Redesigning a minibinder against an ABC transporter ATPase

The surface covered by the binder, on an ABC transporter ATPase from Cytophagia, was a patch of leucine, phenylalanine and tryptophan bordered by arginine and lysine. The 91-residue minibinder laid its first two helices across it.

Target sequence: MIVPFDALPETARVWIYQSDRSLQPGESDIIKSRISGFLEKWTAHGNTLHAGVDIVHAHFIIIGLDESLSGASGCSIDSLFRDLSALGKELNVDFFNRELIAFFVNNKVKLIRRGDLKTFFTEVNAEVLTFNNLVSTKGALEQTWLQAAKFGWLKRYMPTVTV

Starting binder: MEEEEELTEEELLRMLRFMNSYLNFLYRVIQRSTGSKEYKKTLSSFYEALNELFADAVEAYDEGDSEEAKEAFEEFLRLLLIVERFIRLNQ

Computed backbone of the complex, before any changes:
Amino acid sequence: MIVPFDALPETARVWIYQSDRSLQPGESDIIKSRISGFLEKWTAHGNTLHAGVDIVHAHFIIIGLDESLSGASGCSIDSLFRDLSALGKELNVDFFNRELIAFFVNNKVKLIRRGDLKTFFTEVNAEVLTFNNLVSTKGALEQTWLQAAKFGWLKRYMPTVTV
Amino acid sequence: MEEEEELTEEELLRMLRFMNSYLNFLYRVIQRSTGSKEYKKTLSSFYEALNELFADAVEAYDEGDSEEAKEAFEEFLRLLLIVERFIRLNQ
């Protein structure tokens, strides 16, 4: 069952899928339409799931689920993964590339390969904004999704700083 | 053919999301603390140690090493219990 993403509560569970490239406006429309079709029929244990989709910064597909009535099952999440994988193949885009780390630089998403992180941090400071795709609620998405890279697992890739 | 006790992709992500959330919580505890300089320094040391375990788990997960990710998570939980006791006994 489709719910407008903006209408989801702050407690809604979220999943963030990062594109390996910038999505074109036409691609974003196709993705949103296809995922909306999937979400209309999305169920767990025979119960309708109340979910929405948003596409942000031409790079992030965000699925939100209002779990107040029914939560997702492992099978439900697997079916979402399969739908996204099929869509990615059709569009020649990879939503599951863990080697790509997203930063927000000059109001644009910049994707950096893991192997280039140490070099990247010699070119920018520890306050560079990154997308914390591990946030799990809509509230956290609104508050801490975009954060300084020094807060979290990226800190180990930064130059040593004497305080 | 028995069902194996393997971590699913979603279970691994739940572990990472938990660690991420706890670190955000602990950071806020440190920022809001009215405790001594030594209390805040101890909490900051705990934060850094937990953050290293979180980074270990993230890297293991990204490399497809689910057992190493789980081990880092289990160590995170053990340290978390020490941190929680420390906070409770000093607040």
């Amino acid at each position: 069952m489709i719910v407008p993403f903006d209408a989801l509560p702050e407690t809604a569970r979220v999943w963030i899928y990062q594109s390996d490239r910038s999505l074109q406006p036409g691609e974003s429309d196709i993705i949103k339409s296809r995922i909306s079709g999937f979400l209309e029929k999305w169920t767990a244990h025979g119960n309708t799931l109340h979910a929405g989709v948003d596409i942000v910064h031409a790079h992030f597909i965000i699925i939100g689920l209002d779990e107040s009535l029914s939560g997702a099952s492992g099978c439900s999440i697997d079916s979402l993964f399969r739908d996204l994988s099929a869509l990615g193949k059709e569009l020649n885009v990879d939503f599951f590339n863990r080697e790509l780390i997203a930063f927000f630089v000059n109001n644009k998403v910049k994707l950096i390969r893991r192997g280039d992180l140490k070099t990247f941090f010699t070119e920018v400071n520890a306050e560079v904004l990154t997308f914390n795709n591990l946030v799990s609620t809509k509230g956290a998405l609104e508050q801490t999704w975009l954060q300084a890279a020094k807060f979290g697992w990226l800190k180990r890739y930064m130059p040593t700083v004497t305080v | 053919m028995e069902e194996e006790e393997e971590l699913t992709e979603e279970e691994l992500l739940r572990m990472l999301r938990f660690m991420n959330s706890y670190l955000n919580f602990l950071y806020r505890v440190i920022q809001r603390s009215t405790g001594s300089k030594e209390y805040k320094k101890t909490l900051s040391s705990f934060y850094e140690a937990l953050n290293e375990l979180f980074a270990d788990a993230v890297e293991a997960y990204d490399e497809g090493d689910s057992e190493e990710a789980k081990e880092a998570f289990e160590e995170f939980l053990r340290l978390l219990l020490i941190v929680e006791r420390f906070i409770r006994l000093n607040q």

All structures and binding outcomes here were computed, not measured. Each mutant was built on the incumbent, the best binder so far, and compared with it.

Glu9Asp/Asp62Met made the binder stickier in the prediction and became the incumbent. On helix 2, Asp62 had formed a salt bridge with target Arg114. Methionine still lay against that arginine and also reached target Trp153, while binder Glu63 took over the bridge. On helix 1, Asp9 preserved the pairing with target Arg98. Added nonpolar contact may explain the gain, although neither mutation was tested alone.

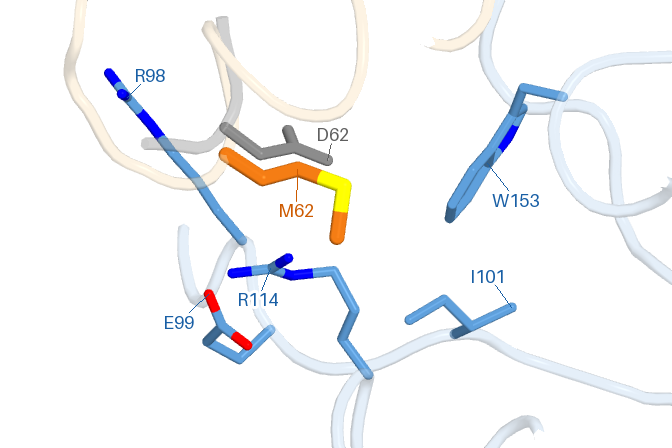
Asp62Met near target Arg114 and Trp153, with the old side chain gray, the new one orange and target residues blue. Here and below, any dashes link polar atoms that lie close in one sampled model; a bond that most other predictions lack is treated as absent in the text.

Glu48Asp/Ala55Gly/Glu63Asp was computed to enhance affinity and was carried forward. Both shortened acids on helix 2 kept their salt bridges, to target Lys155 and Arg114 respectively. Ala55 had rested against target Trp153 and Arg156, whereas glycine made a backbone hydrogen bond to Arg156. Removing the methyl group perhaps let the helix sit closer.

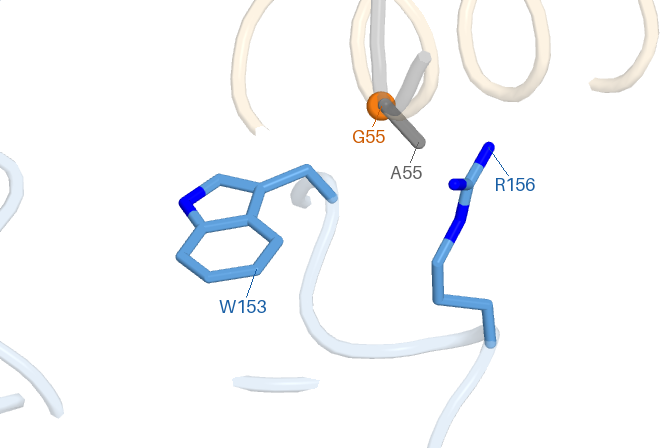
Ala55Gly beside target Trp153 and Arg156.

The sequence containing Glu52Thr/Phe54Ile/Gly64Ala was predicted to bind far more loosely and was discarded. Glu52 had paired with target Arg156, Phe54 had covered target Leu134 and Trp153, and Gly64, in a loop, had grazed target Arg98. The mutant could not be placed reliably on the target, leaving the cause unresolved.

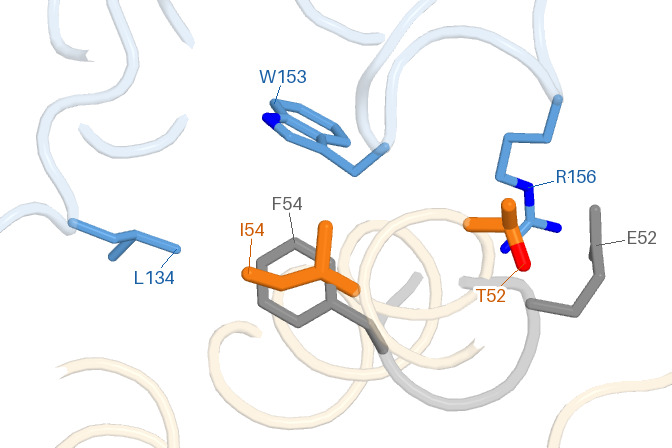
Phe54Ile and Glu52Thr with target Leu134, Trp153 and Arg156.

Grafting Tyr47Leu/Tyr61Phe onto the incumbent left its modelled grip about the same, and the incumbent stayed. Leu47 gave up a hydrogen bond to the backbone of target Phe151, while Phe61 met target Arg98 just as tyrosine had. Neither hydroxyl on helix 2 seemed essential.

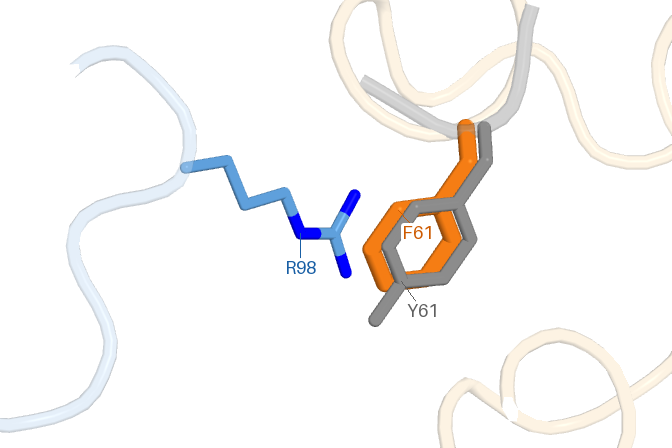
Tyr61Phe beside target Arg98.

With Glu10Met/Asp63Lys, predicted affinity fell far below the incumbent's. On helix 1, Met10 lost a salt bridge to target Arg13 and lay against target Gly74 and Ile77. Lys63 scarcely reached target Arg114, with which aspartate had paired. Removing two acids and adding a positive charge probably suited this basic surface poorly.

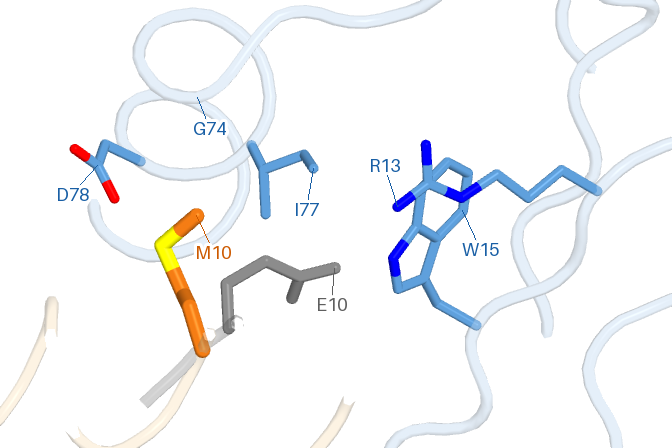
Glu10Met among target Arg13, Gly74 and Ile77.

Tyr47Leu/Val58Ile/Phe86Tyr made little difference to computed binding and was not kept. Leu47 again lost its bond to target Phe151, and binder Tyr27 lost contact with that residue too. Ile58 touched target Trp153 as valine had, and position 86 on helix 3 had no lasting target contact in either form.

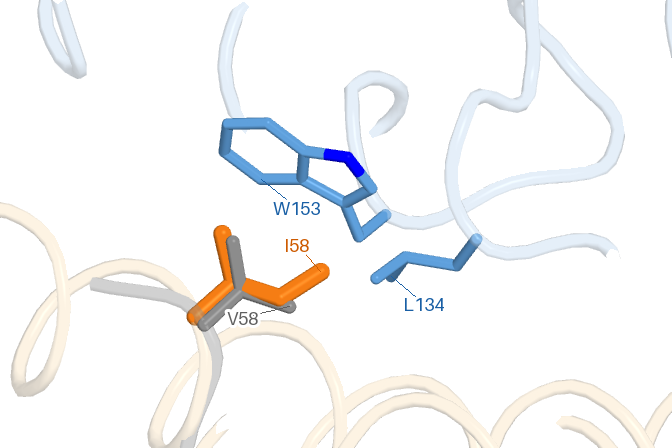
Val58Ile near target Leu134 and Trp153.

Asn51Ala/Met62Tyr rendered the binder far less sticky in the model and was dropped. Alanine removed a hydrogen bond from helix 2 to the backbone of target Gly152, and binder Tyr47 lost its bond as well. Tyr62 kept methionine's partners and added target Arg98. A missing polar anchor, a poorly accommodated ring, or both could have been responsible.

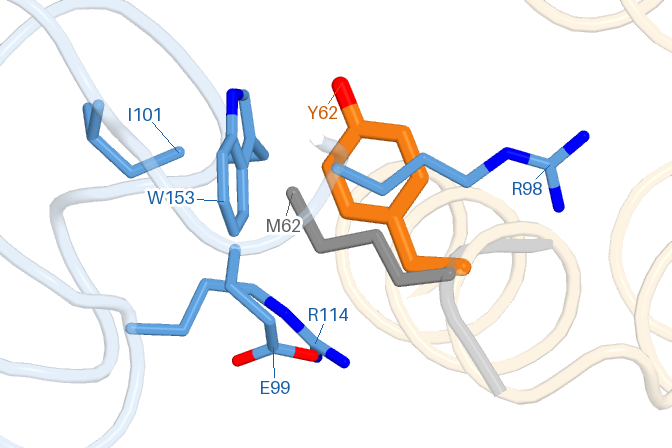
Met62Tyr among target Arg98, Arg114 and Trp153.

Asn20Ser/Tyr61Trp was predicted to be affinity-enhancing and became the incumbent. On helix 1, Ser20 retained the hydrogen bond to target Asn132 and the contact with target Leu134. Trp61 engaged target Arg98 as before. These unchanged partners did not explain the gain, but new packing of binder Asn24 against target Thr144, and of binder Asn51 against target Gly152, suggested a closer fit.

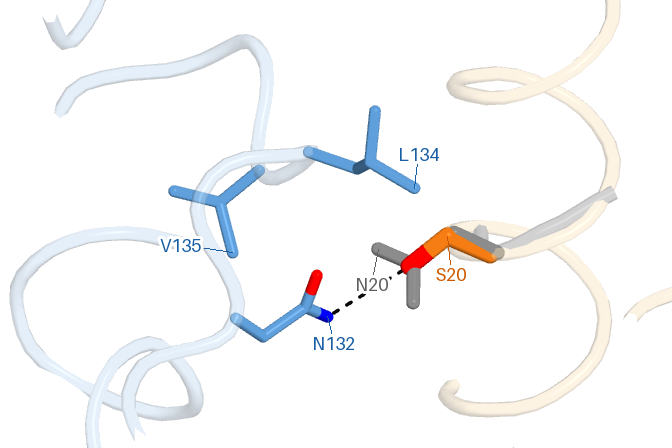
Asn20Ser beside target Asn132 and Leu134.

The mutant carrying Glu52Gln/Glu59Ser bound more loosely in the prediction and was set aside. Gln52 kept its backbone hydrogen bond to target Arg156 but lost the salt bridge. From helix 2, Glu59 had bridged target Arg114 and Arg156, touched target Trp153 and Tyr157, and hydrogen-bonded to the latter. Serine offered only a hydrogen bond to Arg156, so dismantling this network probably contributed.

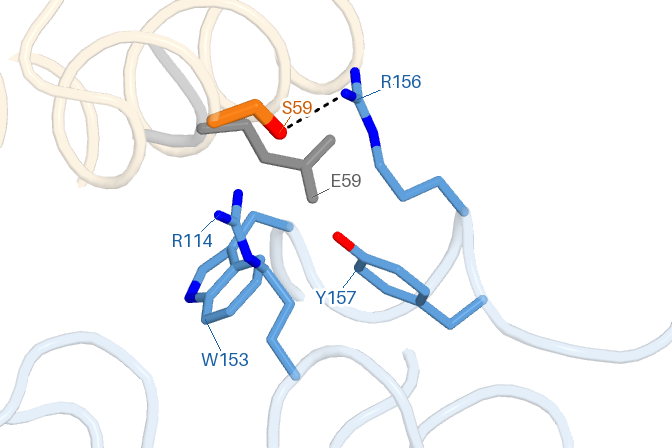
Glu59Ser with target Arg114, Trp153, Arg156 and Tyr157.

Adding Leu13Pro/Asn24Asp/Phe54Ile left the expected grip essentially unchanged, so the incumbent stood. Pro13 shed a marginal contact with target Leu134, and Asp24 stayed against target Thr144 without its hydrogen bond. Ile54 held target Trp153 but no longer reached Leu134. A new bond from binder Asn51 to the backbone of Trp153 may have offset these losses.

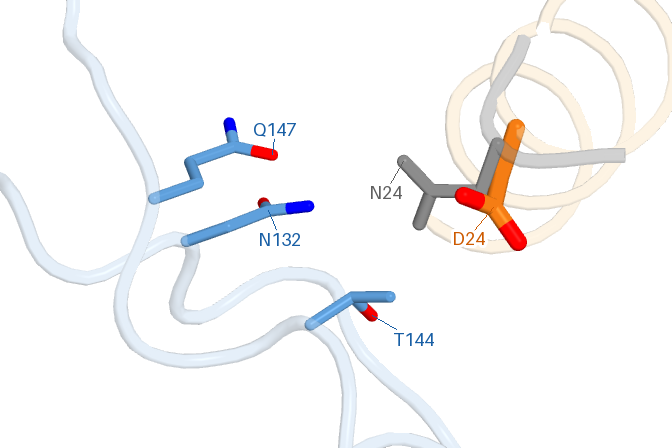
Asn24Asp near target Asn132, Thr144 and Gln147.

For Asn24Gln/Glu52Asp, computed affinity stayed near that of the incumbent, which was retained. The longer Gln24 moved its hydrogen bond from target Thr144 to target Gln147. The shorter Asp52 kept the backbone bond to target Arg156 but lost the salt bridge, suggesting that this particular bridge was dispensable.

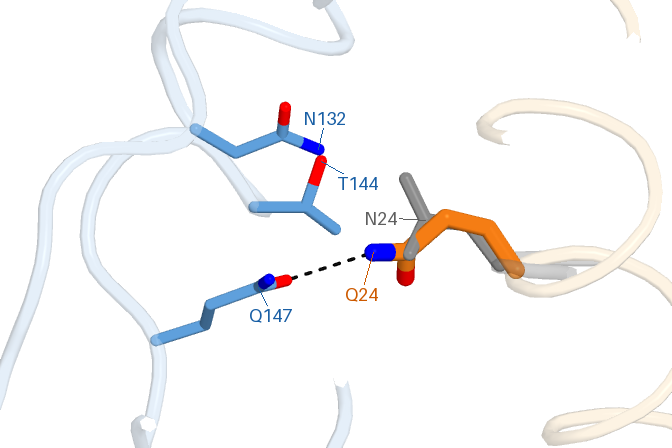
Asn24Gln near target Thr144 and Gln147.

Glu10Asp/Leu16Met/Glu59Asp impaired predicted binding and was not adopted. Asp10 lost the bridge to target Arg13 and only brushed target Ile77, while Met16 met target Leu134 as leucine had. Asp59 preserved its salt bridges and hydrogen bond but no longer packed against target Trp153 and Tyr157. Glutamate's extra methylene may therefore have mattered at position 10, position 59 or both.

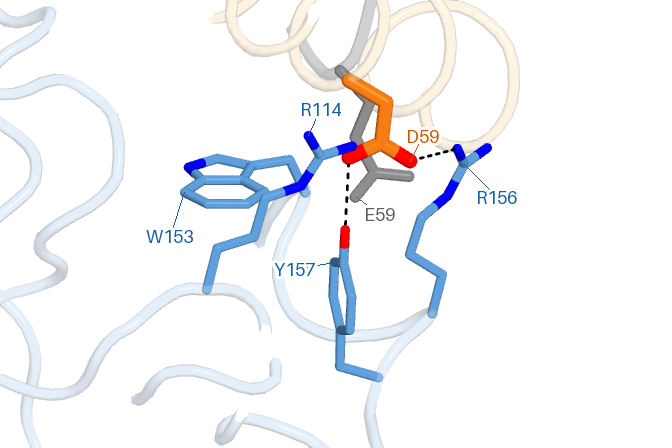
Glu59Asp with target Arg114, Trp153, Arg156 and Tyr157.

Met19Gln/Tyr27Leu/Val58Leu made the modelled binder stickier and became the incumbent. Position 19 had no persistent target contact before or after. Leu27, on helix 1, remained against target Phe151, and Leu58 against target Trp153, while binder Asn51 gained a hydrogen bond to the backbone of Trp153. The leucines perhaps fitted these rings better, though no single mutation could be credited.

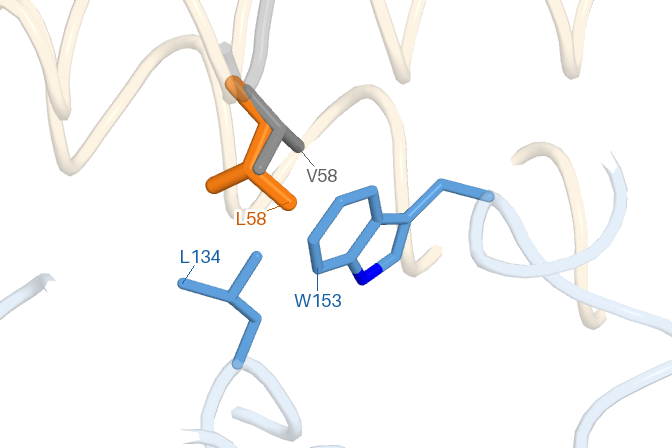
Val58Leu near target Leu134 and Trp153.

Arg14Asp/Ser20Asn/Leu58Ile was predicted roughly to preserve affinity and did not displace the incumbent. On helix 1, Asp14 paired with target Arg13, where arginine had made no stable contact. Asn20 added a hydrogen bond to the backbone of target Leu134, which Ile58 now also touched. Binder Glu59, however, lost its bridge to target Arg114, possibly cancelling these additions.

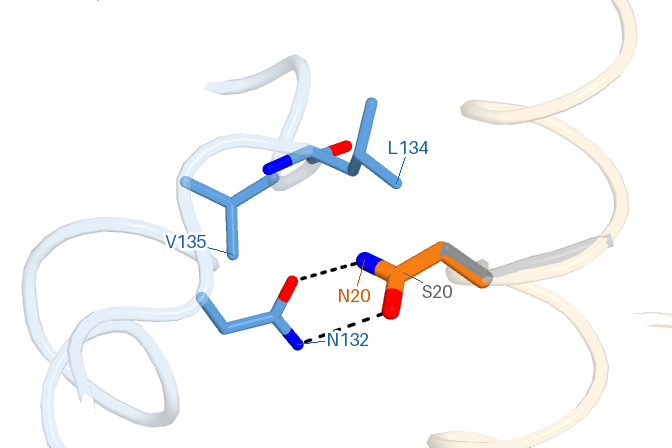
Ser20Asn beside target Asn132 and Leu134.

The sequence containing Gly55Trp/Glu59Tyr was expected to bind far more loosely and was rejected. Gly55 had bonded through its backbone to target Arg156, and Glu59 had linked that arginine with target Arg114 and Tyr157. No dependable bound arrangement emerged, so crowding by the two rings and loss of the charge remained only plausible explanations.

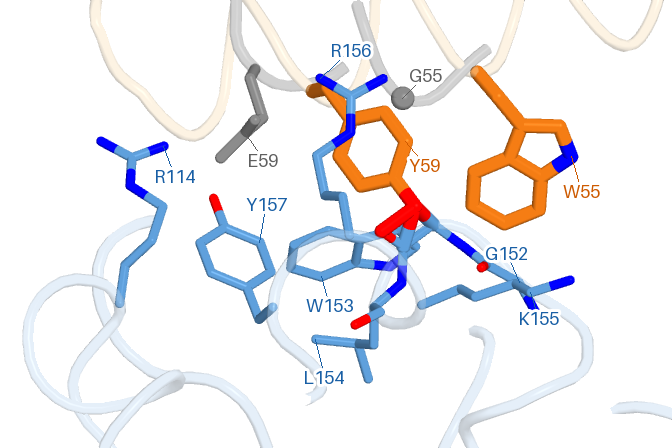
Glu59Tyr and Gly55Trp with target Arg114, Trp153, Arg156 and Tyr157.

The best design overall combined Glu9Asp/Asp62Met, Glu48Asp/Ala55Gly/Glu63Asp, Asn20Ser/Tyr61Trp and Met19Gln/Tyr27Leu/Val58Leu. It was predicted to bind far better than the starting binder, and its interface was modelled with confidence.

Final binder: MEEEEELTDEELLRMLRFQSSYLNFLLRVIQRSTGSKEYKKTLSSFYDALNELFGDALEAWMDGDSEEAKEAFEEFLRLLLIVERFIRLNQ

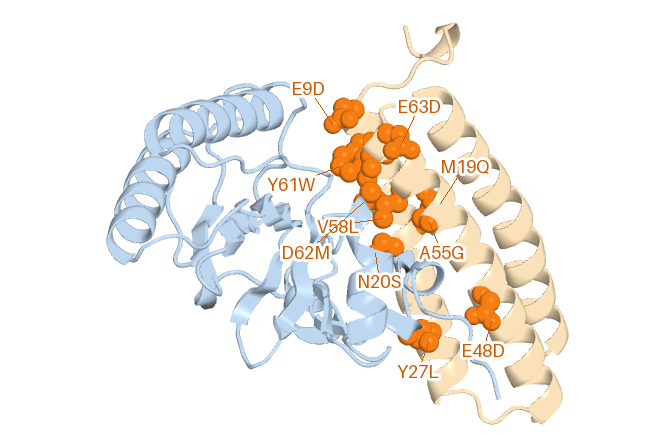
The final complex, with the target pale blue, the binder pale orange and side chains that differ from the start as orange spheres.

The predictions favored a binder with nonpolar side chains over the target's central patch: Leu16 and Phe54 against target Leu134, Leu27 against target Phe151, and Phe54, Leu58 and Met62 around target Trp153. They favored acids along the basic border, with binder positions 9, 48, 56 and 63 facing target Arg98, Lys155, Arg156 and Arg114 respectively, and with Glu59 supplying both charge and reach. The preferred binder also had glycine at 55, an aromatic ring at 61, serine at 20 and an asparagine at 51 bonded to the target's backbone.

Binder positions 24 and 47 tolerated substitution. The predictions disfavored mutants that replaced Glu10 or Glu59, put lysine at 63, brought large rings into 55 and 59, or combined Ala51 with Tyr62 or Thr52 with Ile54 and Ala64. Because these mutations came in groups, each warning applied most securely to the combination tested.